Researcher: The starting design is a nanobody against a bacterial cupin type-2 domain-containing protein.

Target: MPTESTDDYDHLYVTEERRTLAEAPGLRVRILGLSQSQNVPWHTHSEITDTFFCMEGPMEIHMLEPKEAVLLQPGGSYSVEPQRPHFVQGETGGACRFMVVQGVGTYDYLPLKP

Starting nanobody: QVQLQESGGGLVQAGGSLRLSCAASERTDGIYYVGWFRQAPGREREFLAQIAGLSGKTYYAESVKDRTTISRDNAKNTVYLEMNNLNADDTGIYFCAAALPGARDRPEDYDYWGQGTQVTVSS

In silico complex, binder last:
Amino acid sequence: MPTESTDDYDHLYVTEERRTLAEAPGLRVRILGLSQSQNVPWHTHSEITDTFFCMEGPMEIHMLEPKEAVLLQPGGSYSVEPQRPHFVQGETGGACRFMVVQGVGTYDYLPLKP
Amino acid sequence: QVQLQESGGGLVQAGGSLRLSCAASERTDGIYYVGWFRQAPGREREFLAQIAGLSGKTYYAESVKDRTTISRDNAKNTVYLEMNNLNADDTGIYFCAAALPGARDRPEDYDYWGQGTQVTVSS
């Protein structure tokens, strides 16, 4: 059974499901489930790329620098480069479930108010 | 930065309707949520309705949802507020506002504001 991450960032937002499937230095694979009205708030990562794979959705990825918004259907994927602000929710703030591959690099989670 | 300009205010008879426009300097079907608020004299700004840019999902204050519609024309980058069955308590300055995703019904969630348009409901 995957264990919860021991990093200090998980308390910064609430999810219905948060499971680490695999982790090694510089790389982490997780499944996140968001219920209605849950989201991954605006944030950046200094080094890693977030690659999202929508499992149940659709899901929305909103980004800045530049402003961009994408809708992923189940089976879709999208990568957010390091230092790019982003915000994630299910379509219309509804439920979604996705895998995120985070790497390669030192993980951090840097909240922001854009 | 997005700029917002309201129009369509003025004097309205009790029992009548209003239709306000909010022209935006950026696309209304993109990242921004657009909300409508109002402020009666001596009172705090009150949330009325919000529309999400990407999805078009709407959300309404319970107190007005039975007589209020938020809509948009994305070709004109314009968001509308319609409200029916007006009464004197609806008198006030109506504002449109924009925020990035995550905003809901609090004025402090919105970072960009129009100048407002006065609506006065007469008997």
């Amino acid at each position: 059974m995957p264990t919860e991450s021991t990093d200090d960032y998980d308390h910064l937002y609430v999810t219905e499901e948060r499971r680490t499937l695999a982790e090694a230095p510089g790389l982490r694979v997780r499944i996140l489930g968001l219920s209605q009205s849950q989201n991954v708030p605006w944030h950046t990562h200094s080094e890693i790329t977030d690659t999202f794979f929508c499992m149940e959705g659709p899901m929305e990825i909103h980004m800045l620098e530049p402003k961009e918004a994408v809708l992923l259907q189940p089976g879709g994927s999208y990568s957010v480069e390091p230092q790019r602000p982003h915000f994630v929710q299910g379509e219309t703030g509804g439920a979604c479930r996705f895998m995120v591959v985070q790497g390669v690099g030192t993980y951090d989670y840097l909240p922001l108010k854009p | 930065q997005v700029q917002l300009q309201e129009s369509g205010g003025g004097l309205v008879q009790a029992g009548g309707s209003l239709r306000l426009s909010c022209a935006a300097s950026e696309r209304t079907d993109g990242i921004y949520y657009v909300g409508w608020f109002r402020q009666a004299p001596g009172r705090e700004r009150e949330f009325l309705a919000q529309i999400a840019g990407l999805s078009g999902k709407t959300y309404y204050a319970e107190s007005v949802k039975d007589r209020t519609t938020i809509s948009r024309d994305n070709a004109k980058n314009t968001v509308y507020l319609e409200m029916n069955n007006l009464n004197a308590d609806d008198t006030g300055i109506y504002f449109c506002a924009a925020a990035l995703p995550g905003a809901r019904d609090r004025p402090e969630d919105y970072d960009y504001w129009g100048q407002g348009t006065q609506v006065t409901v007469s008997s």

How does it sit?

Modeller: It has no reliable placement on the target. All structures and binding outcomes here are computed predictions, not assay results. Substitutions are always in the binder, and each step is compared with the baseline, the best design so far. Numbering runs sequentially along each chain, without an antibody scheme.

Researcher: Do Y to D at position 33, in CDR1, and L to M at position 100, in CDR3, compromise binding?

Modeller: Yes, predicted binding worsens. Neither design settles into place, so contacts cannot explain why.

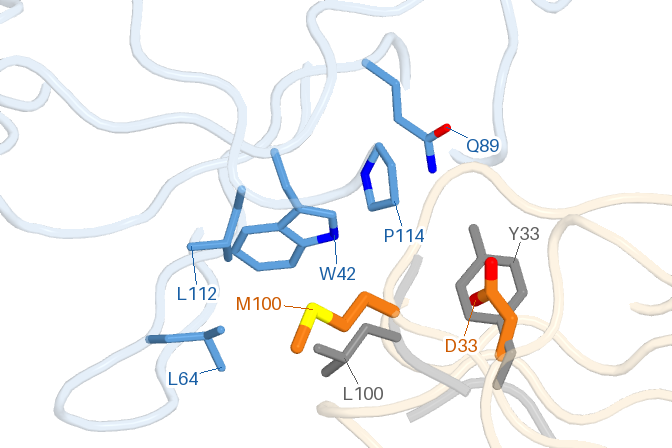
Substitutions at 33 and 100 near target W42, L64 and Q89, with old side chains gray, new ones orange and target residues blue. These views use one predicted model apiece and draw its polar contacts as dashes; only those that persist from model to model count as bonds in the text.

Researcher: Do E to W at position 26, Y to D at 32 and P to K at 101 improve recognition?

Modeller: No, predicted recognition worsens. These CDR1 and CDR3 changes leave the placement unresolved, and the start remains the baseline.

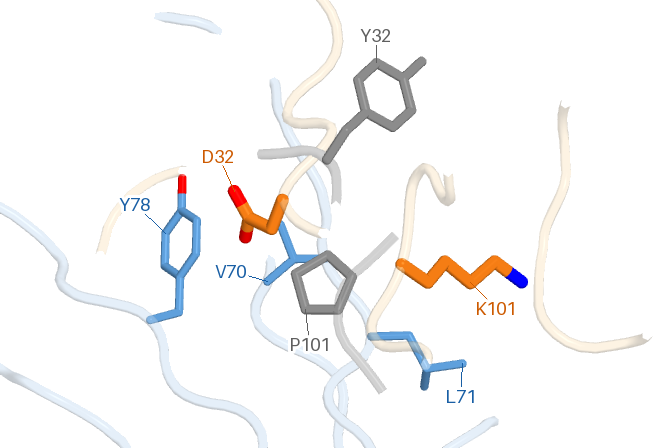
Substitutions at 32 and 101 near target V70, L71 and Y78, with the old binder overlaid on the new pose.

Researcher: Consider S to T at position 55, in CDR2. Does it raise, lower or preserve binding?

Modeller: It raises predicted binding greatly and becomes the baseline. The nanobody now has a defined position, with T55 hydrogen-bonding to target T92. Threonine keeps serine's hydroxyl and adds a methyl group, which may help orient it.

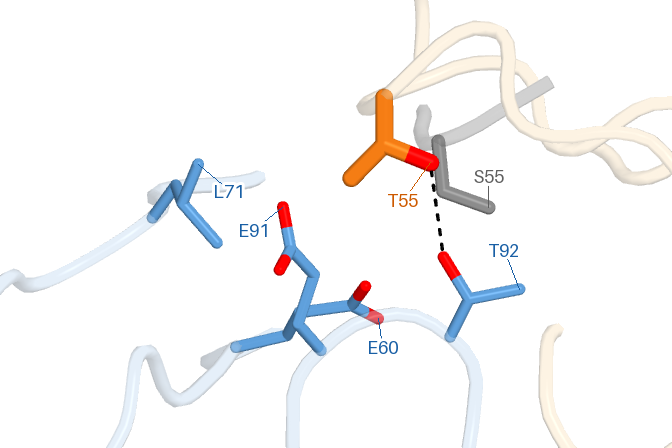
S to T at position 55 near target E60, L71, E91 and T92.

Researcher: Do I to R at position 31, T to S at 55 and D to G at 111 compromise binding?

Modeller: Besides T55's hydrogen bond, the baseline has I31 against target W42, H62 and K67, and D111 grazing target P114. Predicted binding suffers badly, and the placement is lost. Restoring serine could contribute, as could putting arginine beside the target's lysine.

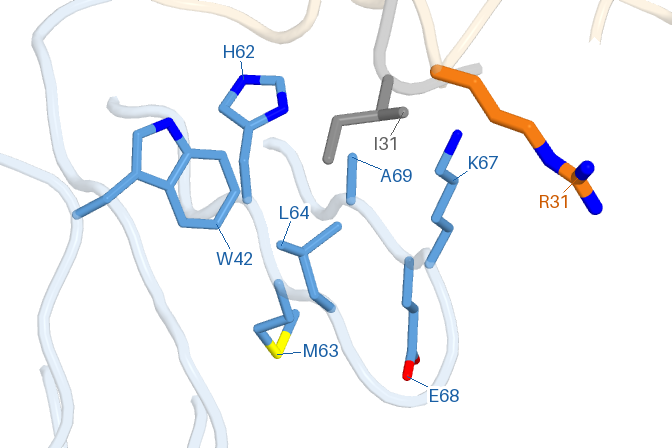
I to R at position 31 near target W42, H62 and K67.

Researcher: Do E to D at position 26 and A to T at 52 improve recognition?

Modeller: E26 forms a salt bridge with target K67, while A52 brushes target T92. Predicted recognition is far worse, with no dependable pose. Aspartate may be too short for the bridge, or threonine too bulky.

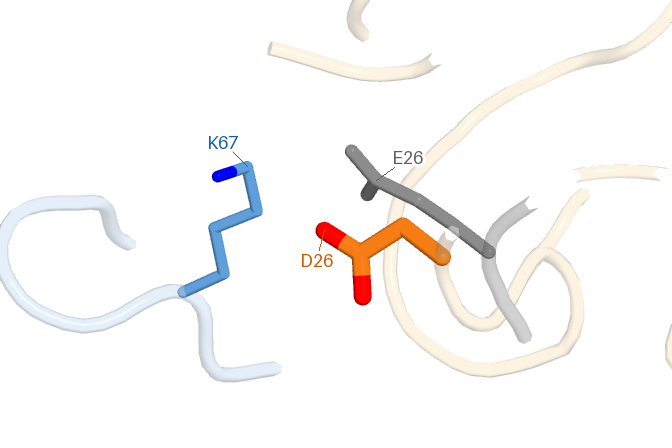
E to D at position 26 near target K67.

Researcher: Consider Y to R at position 32, Y to Q at 33 and L to P at 54. Which way does binding go?

Modeller: Y32 lies against target K67 and hydrogen-bonds to it, Y33 hydrogen-bonds to target Q89, and L54 covers target E60, H62, A69 and L71. Predicted binding falls sharply and the interface becomes uncertain. Three contacting side chains change together, so none can be singled out.

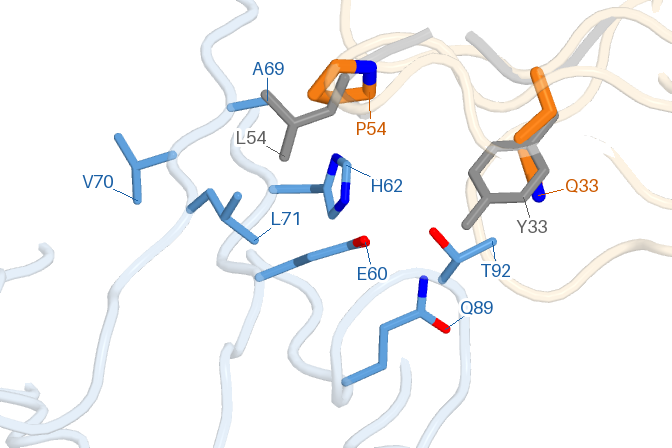
Substitutions at 33 and 54, overlaid on the baseline pose, near target H62, L71 and Q89.

Researcher: Do I to L at position 31, L to M at 100 and P to L at 101 compromise binding?

Modeller: I31 touches target W42, H62 and K67, and L100 meets target W42, L64 and P114. P101 rests on target H62 and F87, its backbone hydrogen-bonding to target W42. Predicted binding is much poorer, without a settled pose. All three stay hydrophobic, suggesting that shape or proline's rigidity matters.

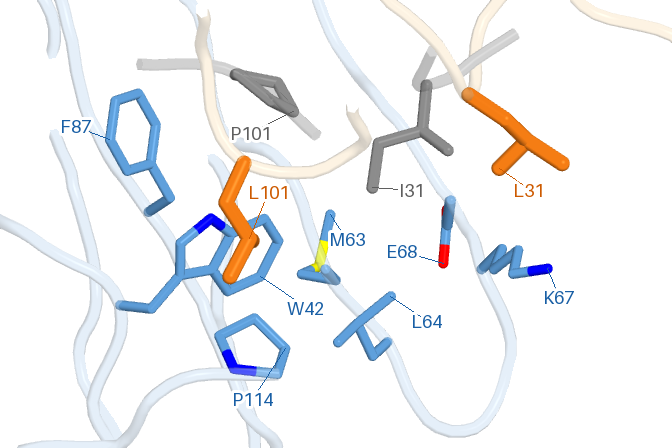
Substitutions at 31 and 101, overlaid on the baseline pose, near target W42, K67 and F87.

Researcher: Do I to G at position 31 and L to F at 54 improve recognition?

Modeller: Both old side chains lie against target H62 and its neighbours. Predicted recognition worsens greatly, leaving no clear placement. Glycine removes a side chain, while phenylalanine may overfill leucine's space.

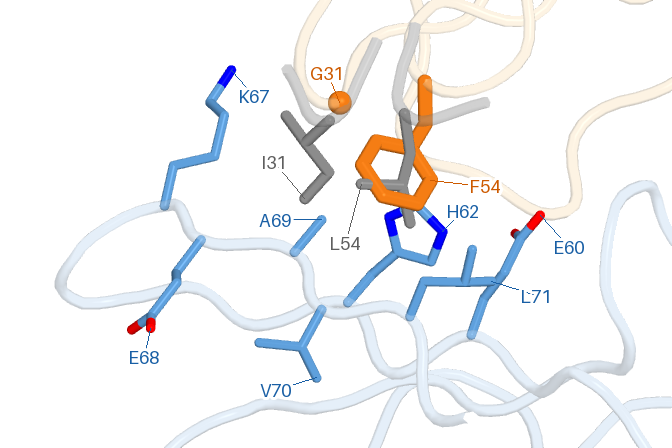
Substitutions at 31 and 54 near target H62, K67, A69 and L71.

Researcher: Consider K to R at position 57 and P to M at 101. Does binding rise, fall or hold?

Modeller: K57 makes a salt bridge with target E91 and touches target T92; P101 engages target W42, H62 and F87. Predicted binding falls steeply, and the pose is unresolved. Arginine keeps the charge, so losing proline is a plausible but unisolated cause.

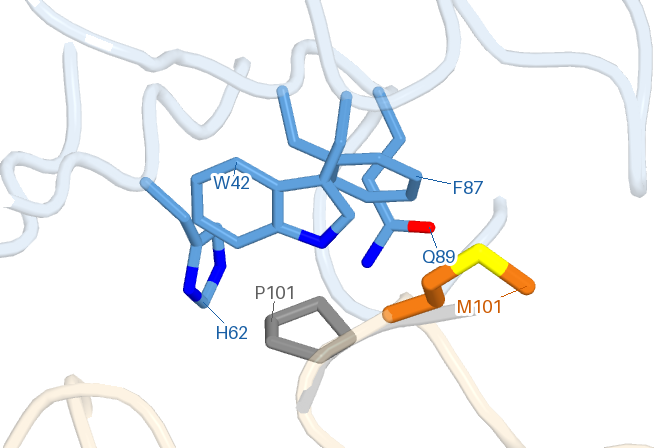
P to M at position 101 near target W42, H62 and F87.

Researcher: Does D to G at position 111 alone compromise binding?

Modeller: D111 only skims target P114. Predicted binding about matches the baseline, which stays unchanged. Glycine makes no lasting contact, so this side chain looks dispensable, pointing toward positions 31 and 55 for the earlier combined loss.

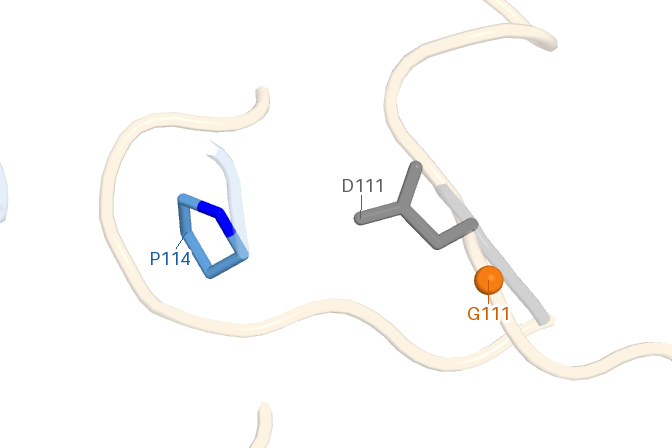
D to G at position 111 near target P114.

Researcher: Do T to I at position 28, I to V at 31 and G to D at 102 improve recognition?

Modeller: T28 has no consistent partner, I31 meets target W42, H62 and K67, and G102 grazes target F87. Predicted recognition improves greatly, and all three enter the baseline. V31 now lies against target K67 and E68, D102 rests on target F87 and hydrogen-bonds to target N39, and I28 stays unengaged. Closer contact with F87 or valine's fit may help, though neither is isolated.

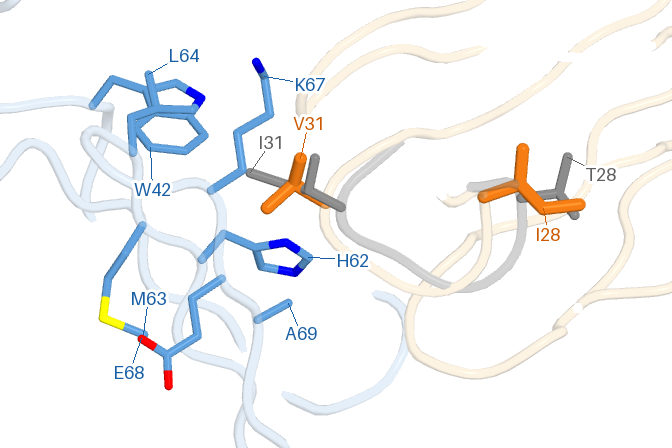
Substitutions at 28 and 31, with target W42, H62, K67 and E68.

Researcher: Consider Y to K at position 32 and D to E at 102. What happens to binding?

Modeller: Y32 leans on target K67, and D102 contacts target N39 and F87. Predicted binding drops heavily, with no trustworthy placement. The two lysines may repel, or glutamate may be too long.

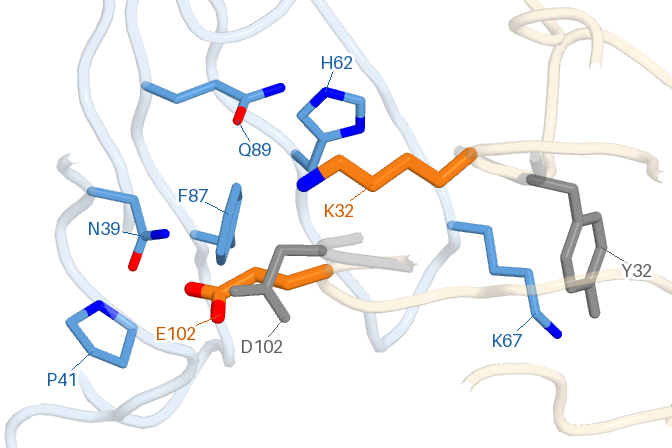
Substitutions at 32 and 102, overlaid on the baseline pose, near target N39, K67 and F87.

Researcher: Do V to A at position 31 and R to F at 104 compromise binding?

Modeller: V31 touches target K67 and E68, while R104 lacks a regular partner. Predicted binding is severely compromised and the pose uncertain. Alanine may be too small; contacts do not explain any effect at 104.

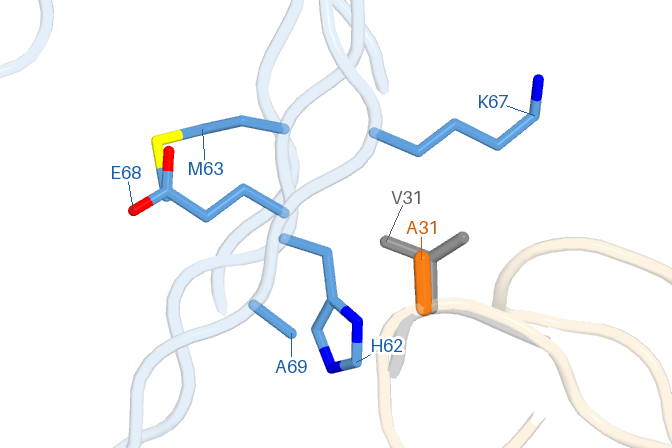
V to A at position 31 near target K67 and E68.

Researcher: Do K to R at position 57, Y to T at 59 and P to K at 101 improve recognition?

Modeller: K57 touches target T92, Y59 has no stable contact, and P101 holds target W42, H62 and F87. Predicted recognition is far worse, without a defined interface. Flexible, charged lysine may replace proline poorly among those rings.

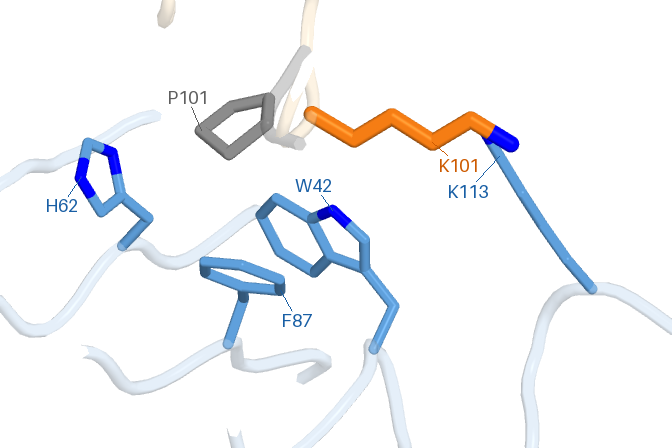
P to K at position 101, overlaid on the baseline pose, near target W42, H62 and F87.

Researcher: Consider T to I at position 55. Does it raise, lower or preserve binding?

Modeller: In this baseline, T55 just brushes target E60, E91 and T92. The substitution lowers predicted binding greatly. I55 meets target E91 and Y59 reaches target T92, but L54 loses target E60 and H62. Serine also does worse here, so threonine's combination of modest bulk and a hydroxyl may seat the loop best.

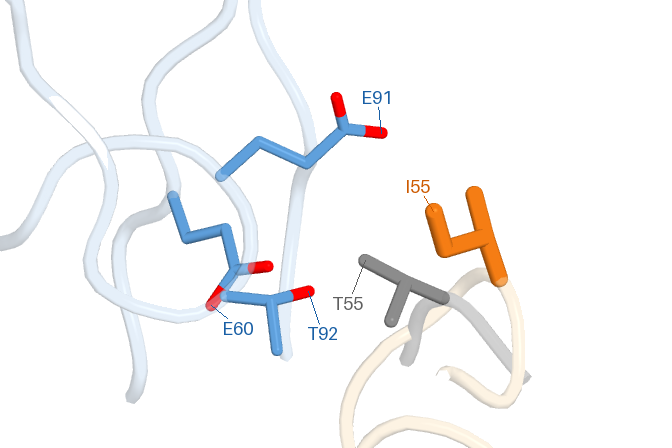
T to I at position 55 near target E60, E91 and T92.

Researcher: Do Y to T at position 59 and D to N at 102 compromise binding?

Modeller: Y59 has no persistent contact; D102 hydrogen-bonds to target N39 and rests on target F87. Predicted binding improves, and both join the baseline. T59 remains unengaged, and N102 keeps the F87 contact without the hydrogen bond. These contacts do not explain the gain.

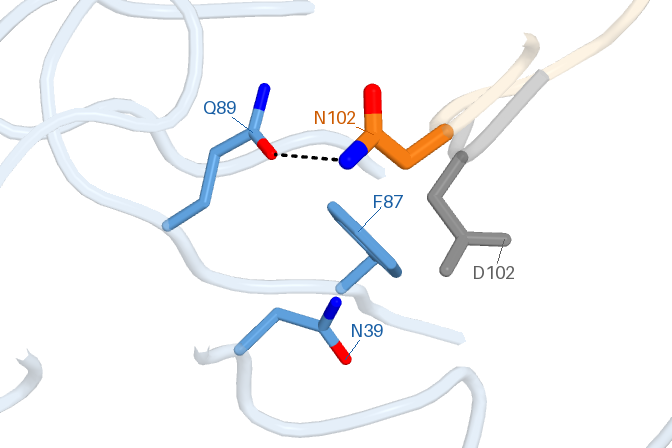
D to N at position 102 near target N39, F87 and Q89.

Researcher: Do Y to I at position 33, L to F at 54 and P to L at 101 improve recognition?

Modeller: Y33 hydrogen-bonds to target Q89, L54 spans target E60, H62, A69, V70 and L71, and P101 meets target W42, H62 and F87. Predicted recognition deteriorates sharply, and the placement becomes unreliable. Isoleucine lacks tyrosine's hydroxyl, and the other replacements may crowd their sites.

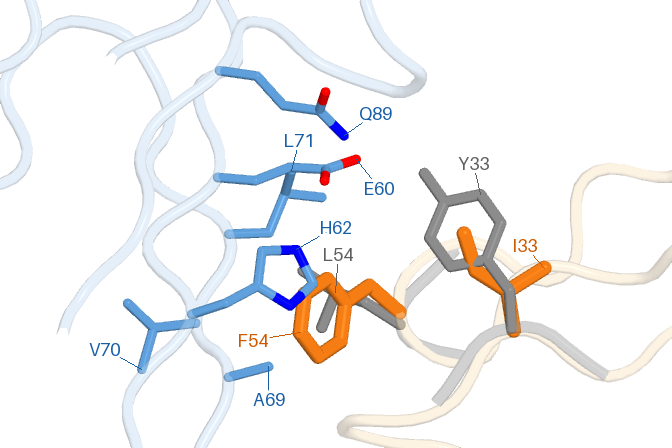
Substitutions at 33 and 54, overlaid on the baseline pose, near target H62, L71 and Q89.

Researcher: Consider L to Q at position 100. Does binding rise, fall or hold?

Modeller: L100 nestles among target W42, L64 and P114. Predicted binding falls greatly, and Q100 retains only W42. Elsewhere, Y32 loses its packing against target K67, L54 loses target H62, T55 trades target T92 for L71, and P101 gains packing against target W42. A polar amide probably suits this hydrophobic patch poorly, shifting the wider interface.

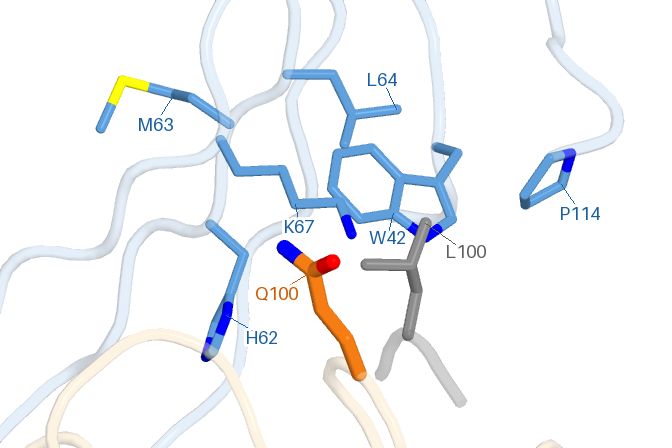
L to Q at position 100 near target W42, L64 and P114.

Researcher: Which design is best overall?

Modeller: The current baseline, carrying I28, V31, T55, T59 and N102. It has a confidently modelled interface and is predicted to bind far better than the start.

Final nanobody: QVQLQESGGGLVQAGGSLRLSCAASERIDGVYYVGWFRQAPGREREFLAQIAGLTGKTTYAESVKDRTTISRDNAKNTVYLEMNNLNADDTGIYFCAAALPNARDRPEDYDYWGQGTQVTVSS

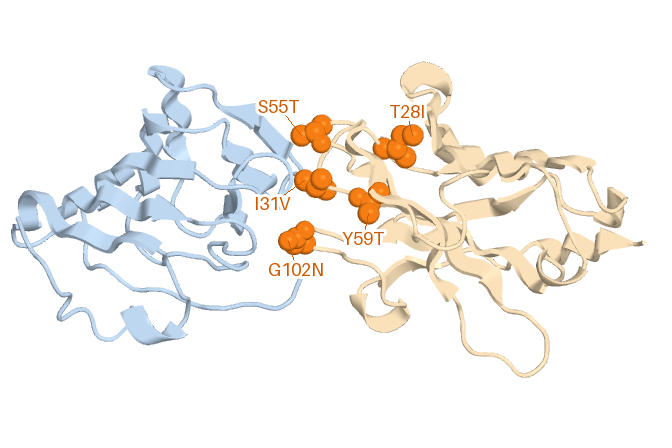
The final complex, with the target pale blue, the binder pale orange and side chains differing from the start as orange spheres.

Researcher: What does this target want from a binder?

Modeller: The predictions most clearly favor threonine at 55, beside target T92, and hydrophobic leucine at 100, against target W42, L64 and P114. Single substitutions support both.

The other preferences rest on contacts and combined changes. In CDR1, the predictions favor acidic E26, compact V31 and aromatic Y32 around target K67, with Y33 hydrogen-bonding to target Q89. In CDR2, they favor aliphatic L54 across the target strands bearing H62 and L71, and K57 against target T92. In CDR3, they favor rigid P101 among target W42, H62 and F87, followed by a small polar residue such as asparagine.

They argue against serine or isoleucine at 55 and glutamine at 100. More tentatively, they discourage replacing P101 or either contacting tyrosine, enlarging L54, or shrinking position 31 below valine. Even conservative substitutions appear in large predicted losses, so side-chain shape seems to matter alongside chemistry.